Scientist: Which surface of the target does this nanobody cover?

Colleague: It covers a patch of loops, helices and strands on NrdH-redoxin from Actinomycetota. A tryptophan, a leucine, a phenylalanine and a tyrosine offer nonpolar surface, alongside polar partners such as a histidine and an aspartate. Every structure and binding outcome here is a prediction, with no experimental measurement behind it.

Scientist: The target sequence is: MPPLPPRVVLYGRDGCHLCDTAREIVEAVCAEQRVTWTEVDVDDDPTGALASEYGDYVPVVTVDGVQQGFWQVDGARLAKALARRRVSG

The starting nanobody is: DVQLVESGGGVVQPGGSLRLSCVASGYISSIYFMGWYRQAPGKEREKVAHIEDDGVIRYADSAKGRFTISRDESKNTVYLQMNSLRPEDTAAYYCRAADYLLQKEYWGQGTLVTVSS

Here is the predicted structure of the unmutated complex.
Amino acid sequence: MPPLPPRVVLYGRDGCHLCDTAREIVEAVCAEQRVTWTEVDVDDDPTGALASEYGDYVPVVTVDGVQQGFWQVDGARLAKALARRRVSG
Amino acid sequence: DVQLVESGGGVVQPGGSLRLSCVASGYISSIYFMGWYRQAPGKEREKVAHIEDDGVIRYADSAKGRFTISRDESKNTVYLQMNSLRPEDTAAYYCRAADYLLQKEYWGQGTLVTVSS
Repeated sequence: MPPLPPRVVLYGRDGCHLCDTAREIVEAVCAEQRVTWTEVDVDDDPTGALASEYGDYVPVVTVDGVQQGFWQVDGARLAKALARRRVSG
Repeated sequence: DVQLVESGGGVVQPGGSLRLSCVASGYISSIYFMGWYRQAPGKEREKVAHIEDDGVIRYADSAKGRFTISRDESKNTVYLQMNSLRPEDTAAYYCRAADYLLQKEYWGQGTLVTVSS
């Protein structure tokens, strides 16, 4: 059975000080909730689609593919979103 | 709230230069970035450049090499120096500011740039 993907994705980019703050929040909340997370650099997408969609709004945080916040990530909102049961594919 | 007022648009011949200014008034302490977008007739609005609160500058590919964004010491005025202008640079140029705390975006009314002989 393949492992499930991380529930939380942090979209960011290099040199982004708000992304650094968001990373601290995401790391702390995910550790407490015992869920995995990953970070995606929007400029590493060779199609340009992530940079076009998220570039002005990084950091962007999603839970199970649903956006939970941008620029200033709210840890309480993230924790609440994670309390919902994961919808398995 | 923040209000943005652009100036510096006008008519210039190909190869010419213009300097746009955008003055922000109101509460600007939580503004994450200010910058410039443009929209030519019949086209989608596109990013030109922005400058972030810590001084990081980001340019669209179309602006690199010809346009320079800068900011005054008070951080309430942002400039776009446009050199080597071409007819395809003809557009309405809009100032944009993003408030990260309120998660709000502000737009100016725009200033028209026309590059033609």

Numbering runs sequentially along each chain, rather than by an antibody scheme. Each mutant is made from the best design so far, the incumbent, and compared with it. What does R96H in CDR3 do?

Colleague: It outperforms the starting design in silico and becomes the incumbent. Binder R96 forms a salt bridge with target D56 and a hydrogen bond with target Y57, whereas histidine only grazes D56. Elsewhere, binder Y32 gains a hydrogen bond to the backbone of target V58, and binder L101 meets target Q72. The shorter side chain may let the loops settle better, while framework K47 still offers D56 a positive partner.

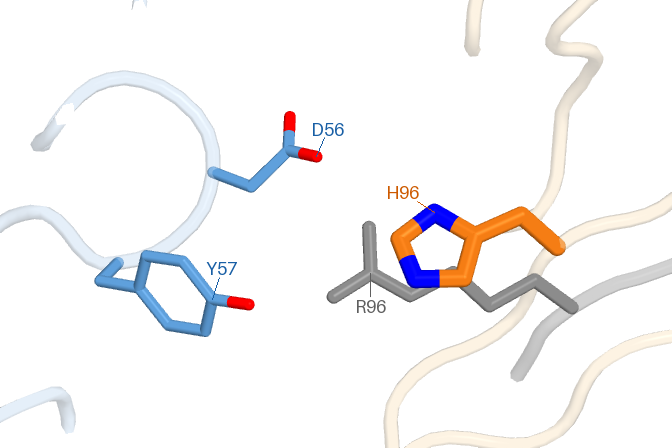
R96H is shown beside target D56 and Y57, with the old side chain gray, the new one orange and target residues blue. Throughout, dashed lines are the polar contacts of just the one model drawn; the text follows the consensus of the predictions, so the two can differ.

Scientist: With H96 in place, what about R58W in CDR2?

Colleague: That mutant is far less likely to bind, by the model. Binder R58 lies against target R13, despite their like charges, and hydrogen-bonds to the backbone of target D14. With tryptophan, no reliable binding arrangement emerges. A rigid, bulky ring probably suits this polar edge less than a flexible hydrogen-bond donor does.

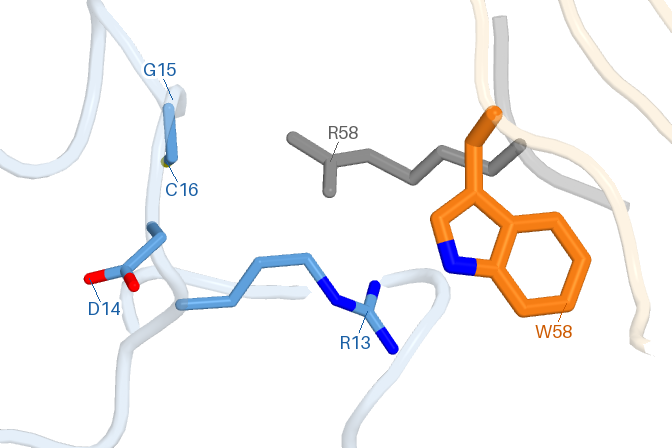
R58W is shown with target R13, D14, G15 and C16.

Scientist: How about F33I in CDR1, together with H96R and A98L in CDR3?

Colleague: The combination is far inferior by the score. Isoleucine keeps the phenylalanine's contact with target D56, arginine restores its bonds to target D56 and Y57, and leucine adds target Y57 to the alanine's contact with target W71. However, the gains that accompany H96 disappear, and binder D53 sits less closely against target H17. Undoing R96H plausibly contributes, but the other substitutions are not isolated.

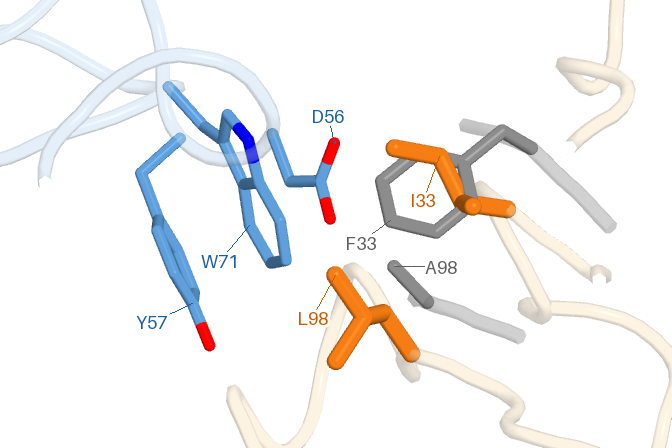
A98L and F33I appear with target D56, Y57 and W71.

Scientist: And D53S in CDR2?

Colleague: It is expected to be a weaker binder than the incumbent. Binder D53 rests against target H17 and hydrogen-bonds to it, while serine makes no lasting target contact. Serine is probably too short to replace the carboxylate, and a new bond from binder R58 to the backbone of target G15 apparently does not compensate.

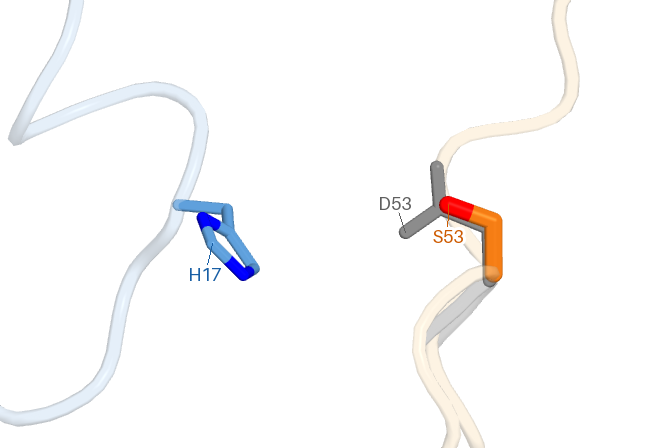
D53S is shown beside target H17.

Scientist: What happens with D99W in CDR3?

Colleague: It is predicted to be very harmful. Binder D99 only brushes target W71, yet the mutant cannot be placed on the target with confidence. The contacts do not explain this, although the aspartate might help shape its own loop.

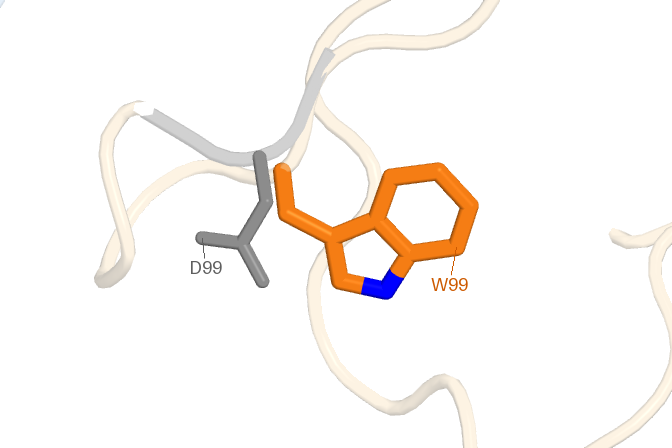
D99W is laid onto the incumbent's pose, with no target residue near enough to draw.

Scientist: What about Q103R, further along CDR3?

Colleague: It is about level by the score, so the incumbent keeps Q103. Both side chains lie against target F70 and W71 and hydrogen-bond to the F70 backbone. Arginine also bonds to the backbone of target Q72, without evident benefit. Either long polar side chain seems able to do this job.

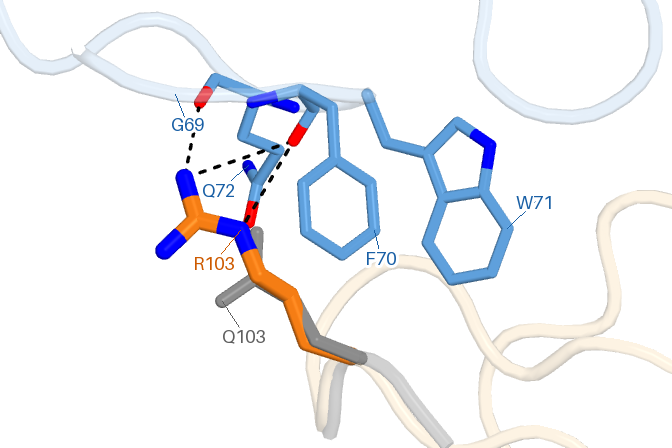
Q103R appears with target G69, F70, W71 and Q72.

Scientist: Suppose each CDR changes, with F33L, D54S and E105S?

Colleague: That mutant underperforms badly in silico. In the incumbent, binder F33 touches target D56, binder D54 touches target H17, and binder E105 rests on target Y57 and hydrogen-bonds to it. The mutant has no dependable pose. Shrinking all three side chains may remove too much support, but none can be blamed individually.

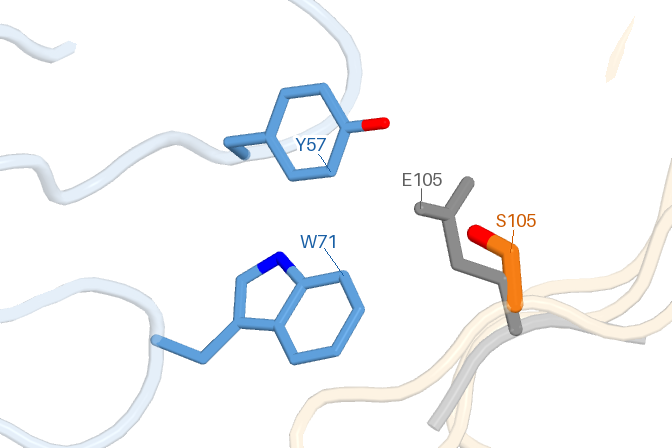
E105S is laid onto the incumbent's pose near target Y57 and W71.

Scientist: How does Y32L in CDR1 fare?

Colleague: By the model, it is much less likely to bind. Leucine keeps the tyrosine's contacts with target L18 and W71 but has no hydroxyl for the backbone of target V58. Binder D53 and D54 also lose their packing against target H17, and the hydrogen bond to it passes from D53 to D54. Hydrophobicity alone seems insufficient at this position.

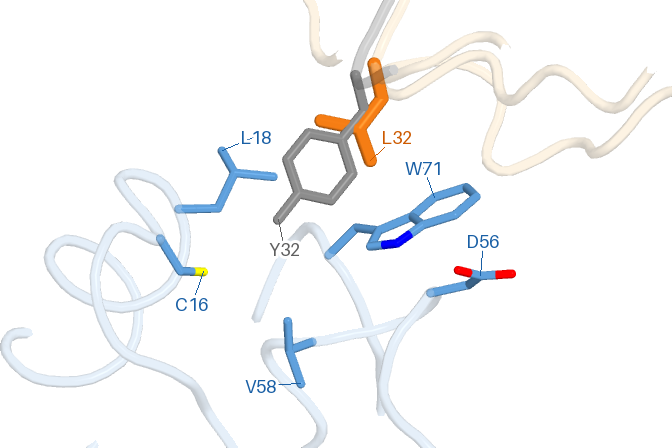
Y32L is shown among target C16, L18, D56, V58 and W71.

Scientist: What does the charge reversal D54K do in CDR2?

Colleague: It is predicted to be harmless but brings no gain, so D54 stays. Lysine leans on target H17 just as aspartate does, which suggests that this contact depends little on charge.

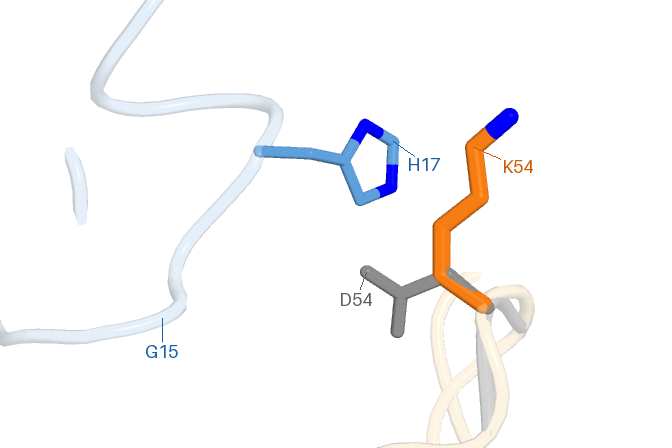
D54K appears beside target G15 and H17.

Scientist: And Y32K, back in CDR1?

Colleague: A much weaker binder is expected. Lysine still touches target L18 and W71, and binder R58 gains a salt bridge with target D43, but the tyrosine's bond to target V58 is gone. A flexible, charged chain is probably a poor replacement for a flat ring between nonpolar neighbours.

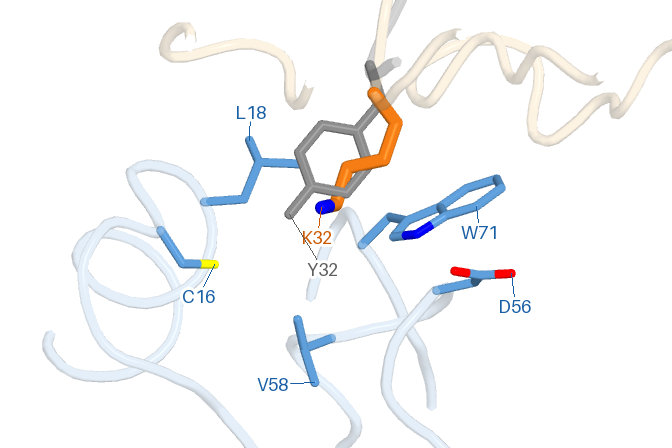
Y32K is shown among target C16, L18, D56, V58 and W71.

Scientist: What about R58N in CDR2, with Y100W and E105P in CDR3?

Colleague: Together they are predicted to be very harmful. In the incumbent, binder R58 engages target R13 and D14, binder Y100 covers target L18, W71 and Q72, and binder E105 bonds to target Y57. The mutant finds no convincing placement. Asparagine has less reach, tryptophan adds bulk and proline constrains the backbone, and any of these could matter.

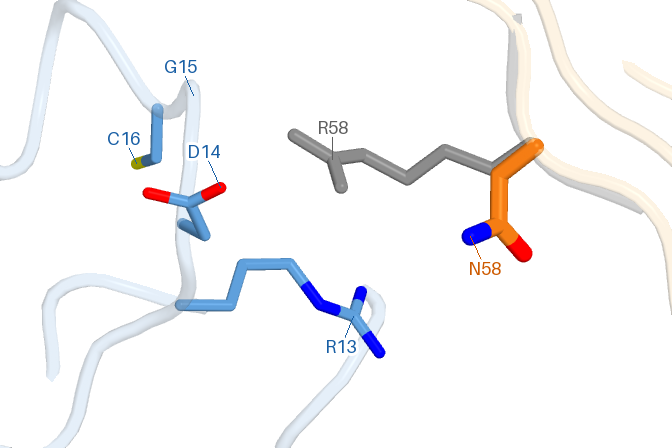
R58N is laid onto the incumbent's pose near target R13, D14, G15 and C16.

Scientist: What about Y100L, L101H and E105L, all in CDR3?

Colleague: This mutant is superior by the score and becomes the incumbent, carrying all three substitutions along with H96. Binder L100 keeps the contacts with target W71 and Q72 but leaves L18, and binder H101 gives up the leucine's contact with Q72. Binder L105 trades the glutamate's hydrogen bond to target Y57 for nonpolar contact with both Y57 and W71.

Elsewhere, binder R58 gains a bond to the backbone of target G15. Binder Y32 loses its bond to target V58, while binder D53 and Q103 lose packing against target H17 and W71, respectively. A leucine against two aromatic rings is a plausible source of the gain, but the credit belongs to the set.

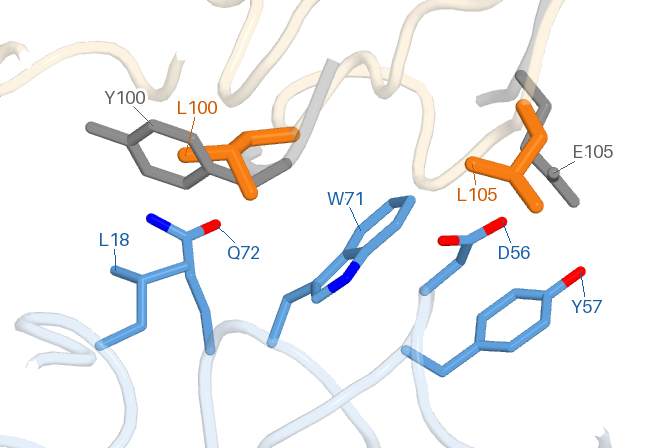
Y100L and E105L appear with target L18, D56, Y57, W71 and Q72.

Scientist: From that incumbent, what do Y32F, D54E and L100F do across the three CDRs?

Colleague: They make the design far less likely to bind, by the model. Binder Y32 and L100 both contact target W71 beforehand, and binder D54 touches target H17. Afterwards, the pose is too uncertain to read. The missing hydroxyl, the longer acid and the added ring cannot be judged separately.

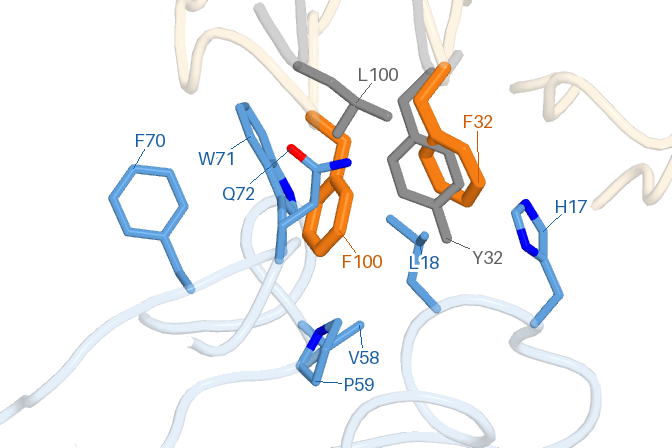
L100F and Y32F are laid onto the incumbent's pose near target H17, L18, V58, F70, W71 and Q72.

Scientist: And L100K alone, in CDR3?

Colleague: It underperforms severely in silico. Binder L100 sits against target W71 and Q72, while the lysine mutant has no trustworthy pose. Placing a charge where leucine or tyrosine covers the target's tryptophan may be costly.

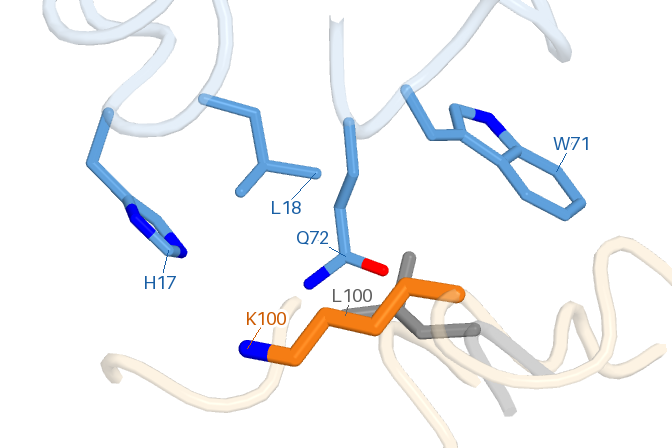
L100K is laid onto the incumbent's pose near target H17, L18, W71 and Q72.

Scientist: How does Y32R in CDR1 compare?

Colleague: By the score, it is far inferior. Tyrosine nestles against target L18 and W71, whereas arginine leaves the binding arrangement unresolved. As with lysine, a long charged side chain seems ill suited to this nonpolar spot.

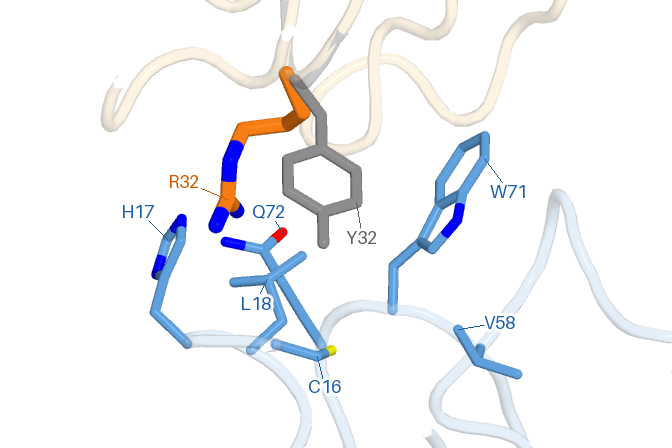
Y32R is laid onto the incumbent's pose near target C16, H17, L18, V58, W71 and Q72.

Scientist: What of Y32W and F33N in CDR1, with V56Y in CDR2?

Colleague: That mutant is expected to be a far weaker binder. Beforehand, binder Y32 contacts target L18 and W71, binder F33 contacts target D56, and binder V56 just skims target G15. No credible complex emerges afterwards. Two larger side chains could crowd the interface while asparagine removes an aromatic surface, but their separate effects are unknown.

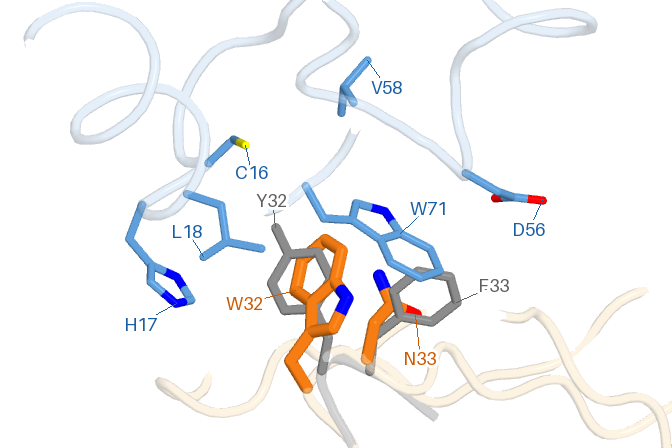
Y32W and F33N appear with target C16, H17, L18, D56, V58 and W71.

Scientist: What does D99K do in CDR3?

Colleague: It is predicted to be highly harmful. The aspartate has only a glancing contact with target W71, but lysine, like tryptophan, leaves no reliable pose. The contacts again give no explanation, and a role in loop shape remains a guess.

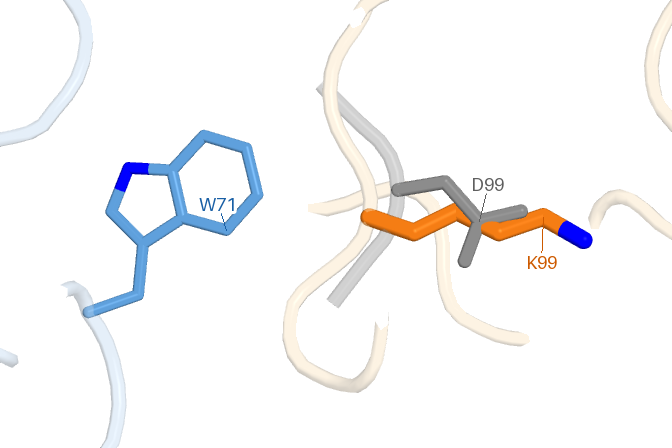
D99K is laid onto the incumbent's pose near target W71.

Scientist: And D53Y in CDR2?

Colleague: It greatly underperforms in silico, so the incumbent stands. Binder D53 hydrogen-bonds to target H17, and the tyrosine mutant cannot be confidently positioned. Taken with D53S, this suggests that the histidine favors a compact carboxylate over a hydroxyl on either a short or a bulky side chain.

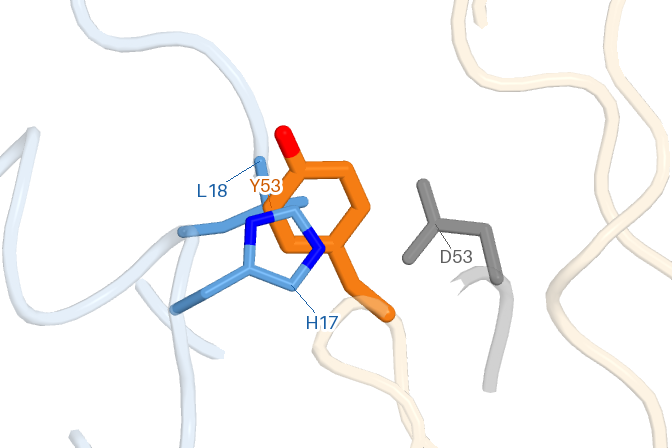
D53Y is laid onto the incumbent's pose near target H17 and L18.

Scientist: Which design comes out best overall?

Colleague: The one carrying R96H, Y100L, L101H and E105L. It is far superior to the start by the score, although confidence in its predicted interface is only moderate.

Its sequence is: DVQLVESGGGVVQPGGSLRLSCVASGYISSIYFMGWYRQAPGKEREKVAHIEDDGVIRYADSAKGRFTISRDESKNTVYLQMNSLRPEDTAAYYCHAADLHLQKLYWGQGTLVTVSS

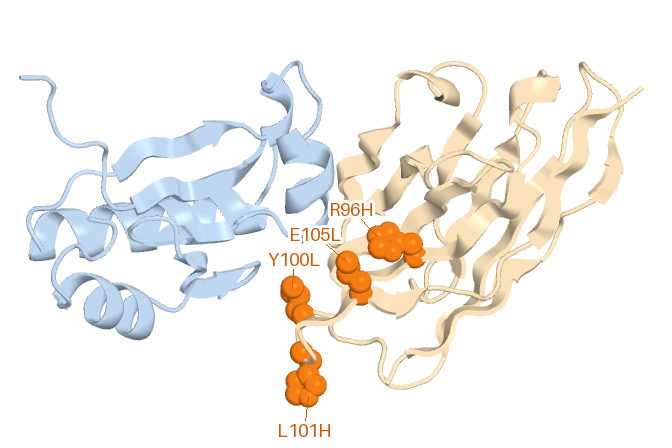
The whole final complex shows the target in pale blue and the binder in pale orange, with side chains that differ from the start as orange spheres.

Scientist: So what does this target want from a binder?

Colleague: The predictions favor uncharged, largely nonpolar cover around target W71, L18 and Y57, supplied by binder Y32, A98, L100 and L105. At binder position 32 they favor tyrosine, perhaps for its shape, since the best design lacks its hydrogen bond. The two leucines are supported only as a set with H101.

Around that core, they favor binder D53 bonding to target H17, binder R58 reaching the backbone of target D14 and G15, and glutamine or arginine at binder position 103 for the backbone of target F70. Target D56 is served by binder F33 and framework Y37 and K47, with histidine preferred at binder position 96 over an arginine that adds another salt bridge. Binder position 54 accepts aspartate or lysine.

The predictions argue against positive charge at binder positions 32 and 100, bulky rings at 53 and 58, and replacing D99, however little of the target it touches.